Side-chain substitutions in a minibinder against a UPF0398 protein

The target was the UPF0398 protein SAMEA4384403_01332 from Staphylococcaceae.

Target sequence: MTSIYFTGYKPFELNIFKDDQTEVKVIKAYIKDIIENEIEEGLEWVIISGQLGFEMWSAEVTIELKEKYPDLKLAVLTPFLNHYNKWNETNQSKYQNIISSADYVNAIHQSEYQGGFQFQQANDFILNNTDKTILFYDDEQEASPKYFKSKLVDFAEKKNYTYNVITFMDLQDFMEFNFTNEKESD

Starting binder sequence: MEKLSDEELKKMKKWFDLLRAGPSLYNALREMYNPPDTPEGDKFLESQITDEIKEKHMKIFEELRK

All structures and outcomes described here were predicted by computation, not measured.

Trial 1. The binder substitutions K13L and L25Y together improved predicted binding. In helix 1, leucine 13 only grazed the target around Q172 and E176, much as lysine had. In helix 2, tyrosine 25 kept leucine's contact with target F12 and backbone hydrogen bond to target N15, and also reached target F17. Binder K54 gained a hydrogen bond to that residue's backbone, while binder P23 and H57 lost theirs to target N15. Added nonpolar contact may have helped, but neither substitution was tested alone. Both entered the working design.

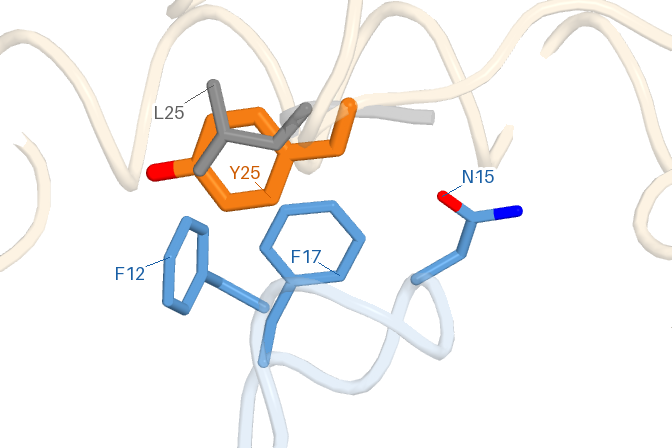
L25Y beside target F12, N15 and F17, with the old side chain in gray, the new one in orange and target residues in blue. Only one of the repeated predictions is pictured each time, with dashes for its possible hydrogen bonds; the text follows the consensus of the predictions, so the two can differ.

Trial 2. For P23F, the computed change in binding was an increase. Proline in this binder loop had only brushed target N15, whereas phenylalanine hydrogen-bonded to it through the backbone. Binder Y26 recovered a backbone hydrogen bond to target F12, although other contacts were lost, including the salt bridge from binder R20 to target E140. Since the gains involved the main chain, release from proline's rigid geometry may have mattered more than the aromatic ring. P23F was carried forward.

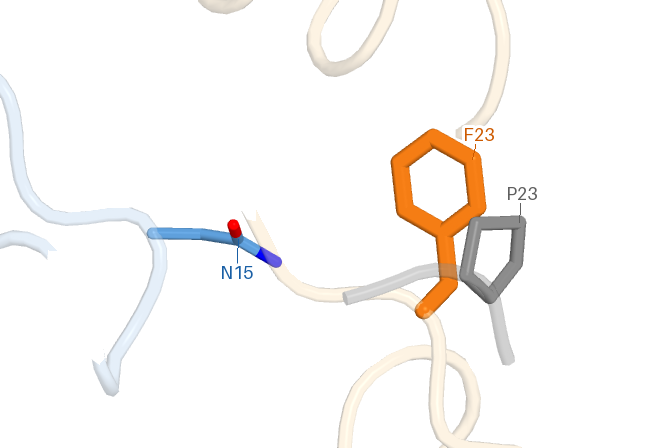
P23F shown with target N15.

Trial 3. The variant carrying M1T and T38L was predicted to bind less tightly than the working design. Binder M1 had rested against target N178 and F179, but threonine found no lasting contact. Loop residue 38 kept its backbone hydrogen bond to target Y147, while its neighbor D37 lost one, and binder K54 and F61 lost interactions with target F17. Either substitution could have been responsible, and neither was kept.

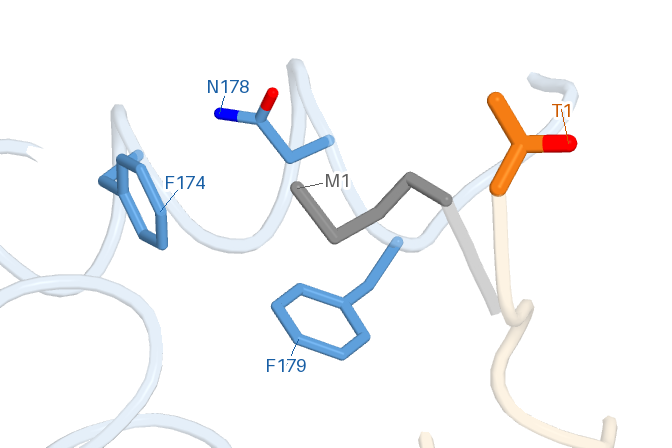
M1T shown with target F174, N178 and F179.

Trial 4. Modelling of S24T showed essentially unaltered binding. Serine in this loop had lightly touched target E13, N15 and Q141. Threonine, with its extra methyl group, settled against target Q141, and binder W15 reached target I27. These additions brought no clear advantage, so serine stayed.

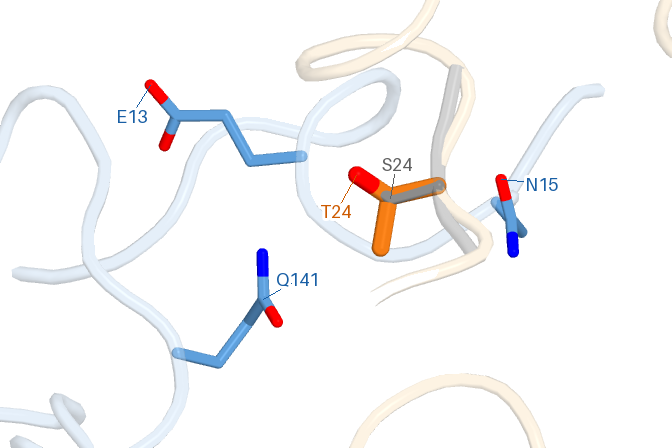
S24T near target E13, N15 and Q141.

Trial 5. For K43I, the predicted change in binding was negligible. The long lysine side chain in helix 3 had lain against target Y113 and F119, while the shorter, branched isoleucine met only F119. Neither the charge nor the tyrosine contact appeared essential, but the working design kept lysine.

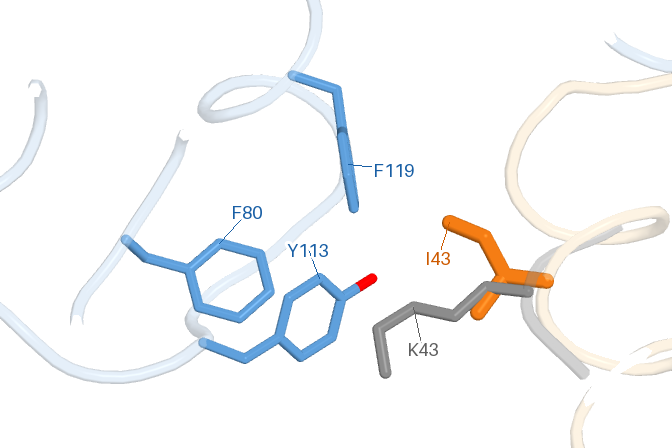
K43I with target F80, Y113 and F119.

Trial 6. With Y25L and K54I, the modelled complex was tighter than that of the working design. By this stage, the ring of binder Y25 lay against target F12 alone. The restored leucine touched both target F12 and F17 and preserved the backbone bond to target N15. In helix 4, isoleucine 54 gave up lysine's hydrogen bond to the backbone of target F17 but stayed against that residue. Aliphatic side chains plausibly suited this aromatic patch, although their separate effects were unresolved. Both were adopted.

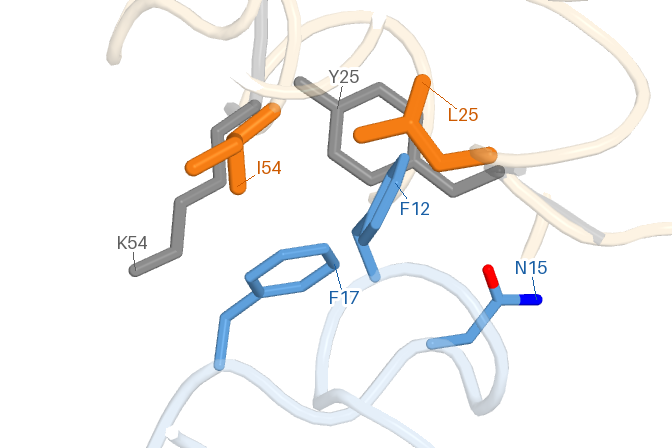
Y25L and K54I with target F12, N15 and F17.

Trial 7. M1I and Y26F together left predicted binding about the same. At the binder's N-terminus, isoleucine retained contact with target N178 and F179 but not A29. In helix 2, phenylalanine reproduced tyrosine's contacts with target F12, E13 and A143, including the bond between backbones at F12. The tyrosine hydroxyl therefore seemed dispensable. The pair was not carried forward.

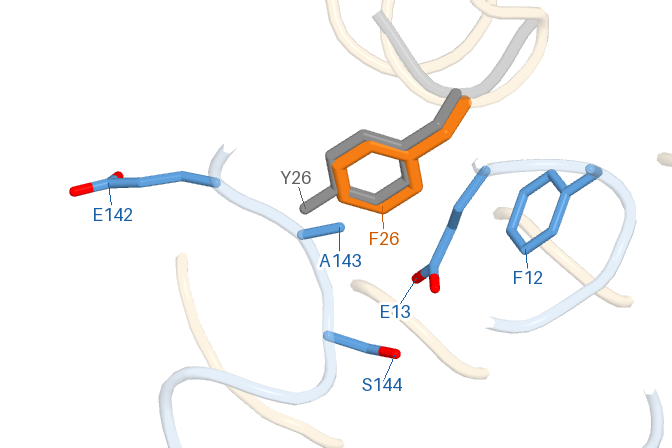
Y26F among target F12, E13, E142, A143 and S144.

Trial 8. The computed effect of K3Y with A28K on binding was negligible. In the binder's N-terminal loop, tyrosine kept lysine's contacts with target F179 and T180 and extended to N181. Position 28 in helix 2 had no persistent contact as either alanine or lysine, which may explain why it tolerated a charge. Neither substitution was retained.

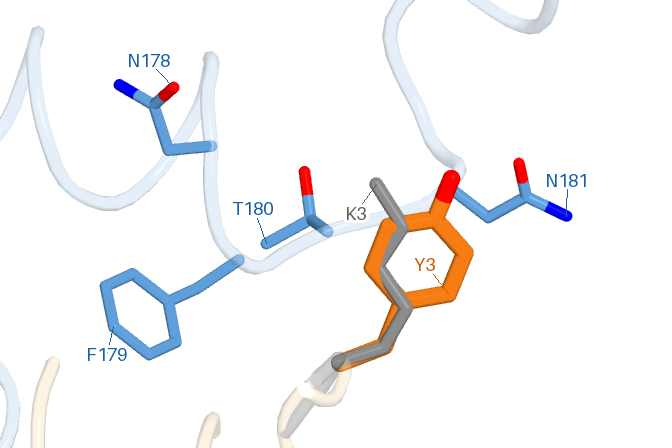
K3Y alongside target N178, F179, T180 and N181.

Trial 9. The E46Y and I54V variant was expected to bind about as tightly as the working design. In helix 3, tyrosine gave up glutamate's salt bridge to target K10, remained against F12 and reached L52 and W87. New packing may have offset the lost charge pair. Valine at binder position 54 still met target F17, as isoleucine had. The working design was unchanged.

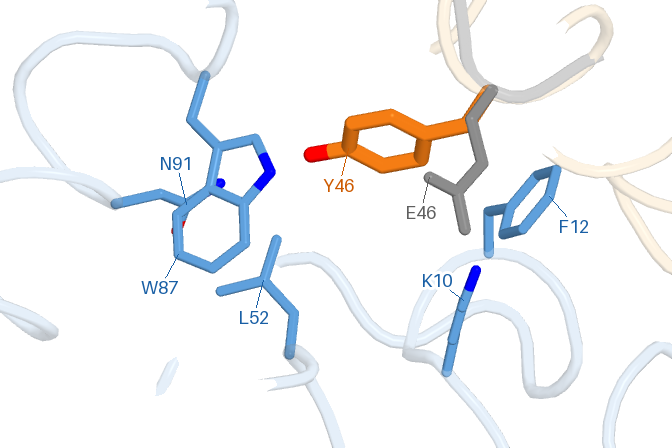
E46Y with target K10, F12, L52 and W87.

Trial 10. Modelling K11A with K43Y gave essentially unaltered binding. Position 11 in helix 1 only skimmed target E23 with either side chain. Tyrosine 43 added target F80 to lysine's partners, Y113 and F119. Elsewhere, binder E8 formed a salt bridge with target K25, while binder E46 slipped away from target F12. The broader aromatic contact yielded no evident net benefit, and both substitutions were set aside.

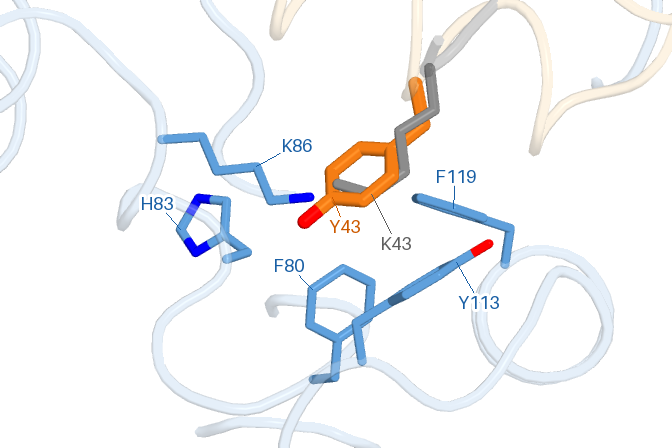
K43Y near target F80, Y113 and F119.

Trial 11. For L13F, no appreciable change in binding was predicted. Leucine had sat at the fringe of target Q172, M175 and E176, and the larger phenylalanine made fuller contact with them. The contacts did not explain why this closer fit brought no gain. Leucine remained in the working design.

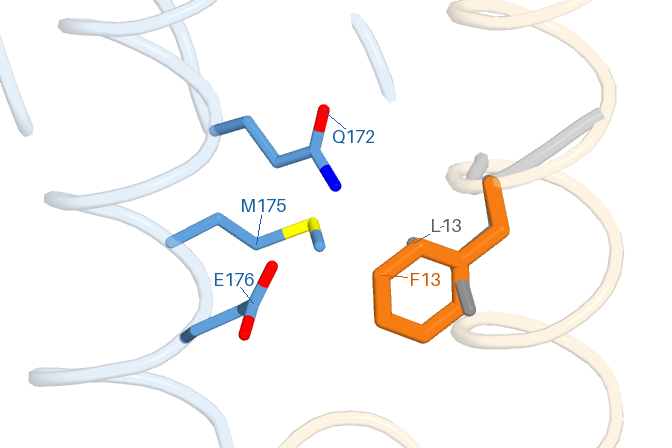
L13F beside target Q172, M175 and E176.

Trial 12. The L9K variant was computed to bind about as tightly as the working design. Leucine in helix 1 had touched target M175 and T180, whereas lysine kept only T180. Nearby, binder M12 gained contact with target L171 and binder L13 with target Q172, perhaps compensating. The substitution was not kept.

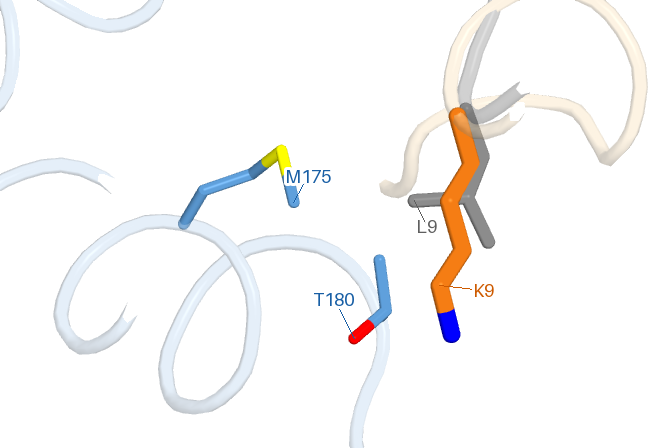
L9K with target M175 and T180.

Trial 13. R20L and E46D together left modelled binding about the same. In helix 1, arginine's hydrogen bond to target Q172 gave way to a nonpolar contact between leucine and target F168, possibly an even trade. Aspartate 46 preserved the salt bridge to target K10 but, being shorter, lacked glutamate's packing against K10 and F12. Neither was adopted.

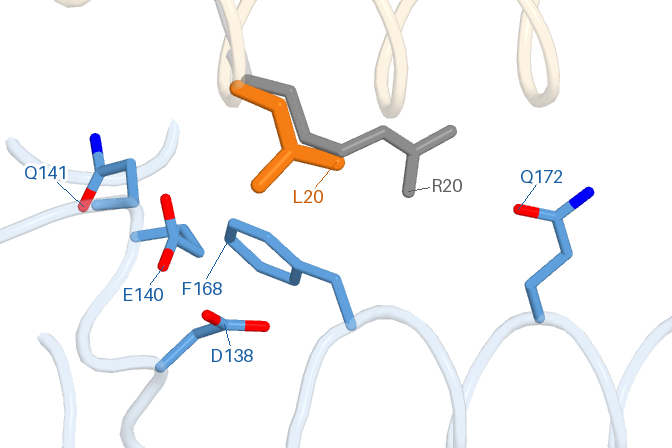
R20L near target E140, Q141, F168 and Q172.

Trial 14. For L4K with I49K, the predicted change in binding was a decrease. Binder L4 had nestled against target T22, M175 and F179, with a hydrogen bond between its backbone and that of F179. Lysine held none of these contacts, and adjacent binder K3 came away from target F179 and T180. At loop position 49, lysine still touched target F12, as isoleucine had. Loss of a hydrophobic anchor at position 4 seemed the likelier cause, though a charge beside target F12 could also have contributed. Both were rejected.

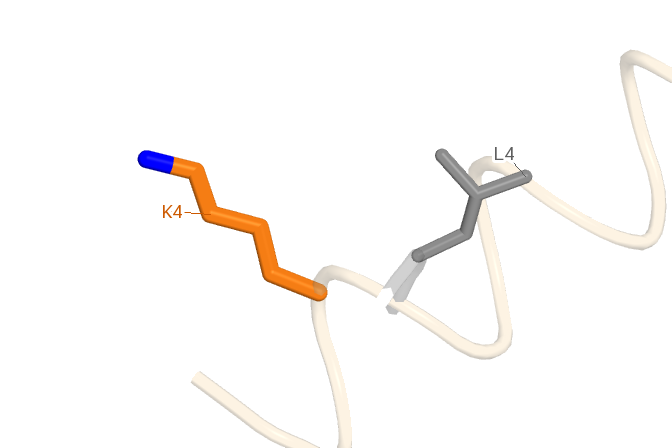
L4K, with the old binder laid onto the new pose and no target residue close enough to be drawn.

Trial 15. With L9M and P39T, the predicted complex was about as tight as that of the working design. Methionine retained leucine's contacts with target M175 and T180 and added F179, in keeping with its flexible, nonpolar side chain. In helix 3, threonine 39 lay against target F119, where proline had met Y147. These exchanges were tolerated but not carried forward.

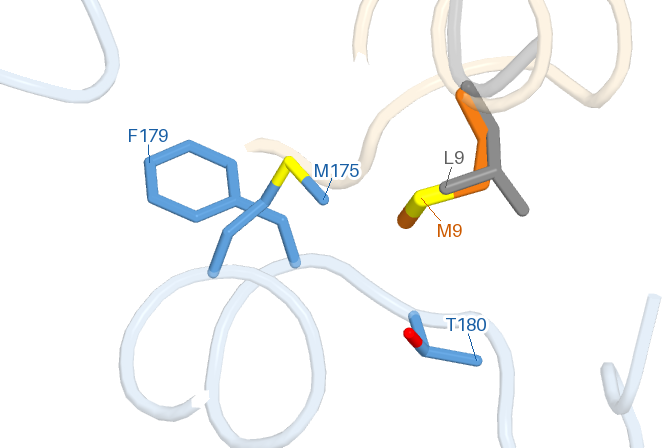
L9M beside target M175, F179 and T180.

Trial 16. L19M and H57S together impaired predicted binding. In helix 1, methionine kept leucine's contacts with target L14 and F168, reached N15 and made a backbone hydrogen bond to Q141. In helix 4, serine touched target F17 but lost histidine's hydrogen bond to target N15. Binder M58 also left target N15, and binder E46 left target F12. Weakened support around N15 was a possible cause, but trial 1 had improved despite losing the same histidine bond, and methionine could not be ruled out. Neither substitution was kept.

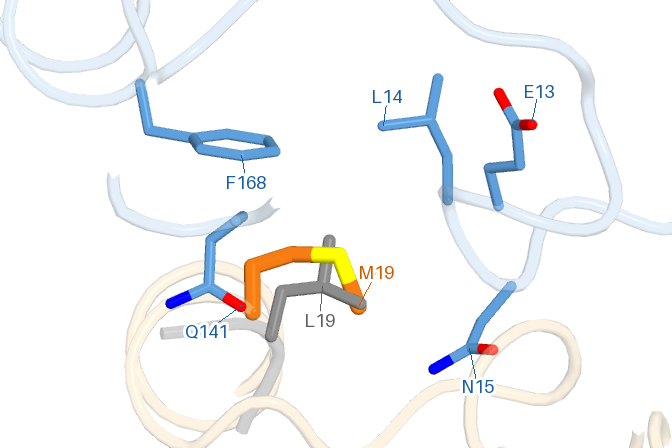
L19M among target L14, N15, Q141 and F168.

The best design overall was the working design from trial 6, whose predicted binding was far better than that of the start. It carried K13L, P23F and K54I, with position 25 back at its original leucine.

Final binder sequence: MEKLSDEELKKMLKWFDLLRAGFSLYNALREMYNPPDTPEGDKFLESQITDEIIEKHMKIFEELRK

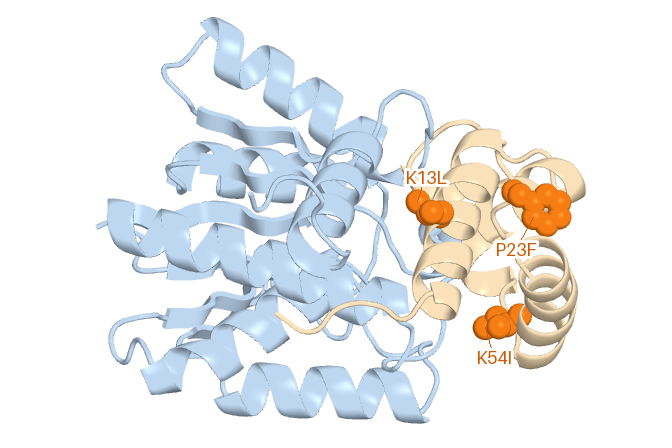
The whole final complex, with the target in pale blue, the binder in pale orange and side chains that differ from the start as orange spheres.

Against this target, the predictions favored nonpolar cover for two regions. Around target F12 and F17, this came from binder L25, L29, I49, I54 and M58, with an aromatic ring at position 26. Hydrogen bonds accompanied it, from the binder backbone at 23 and 25 and from H57 to target N15, and from the backbone at 26 to target F12. Phenylalanine was preferred to proline at 23, the only improvement traced to a single substitution. On the surface spanning target L14, F168, L171, M175 and F179, the interface rested on hydrophobic binder residues M1, L4, M12, W15, F16 and L19, with L13 at its edge. Several residues in both regions were never varied, so their roles were inferred from structure alone.

Binder positions 3, 9, 20, 24, 39, 43 and 46 accepted other side chains, and extra contacts there brought no clear predicted gain. The changes to avoid, each tested only as a pair, were lysines at the nonpolar positions 4 and 49, threonine at 1 with leucine at 38, and methionine at 19 with serine at 57. Overall, the predictions favored a binder that kept its N-terminal loop against target F179, covered target F12 and F17, and maintained its hydrogen bonds around target N15.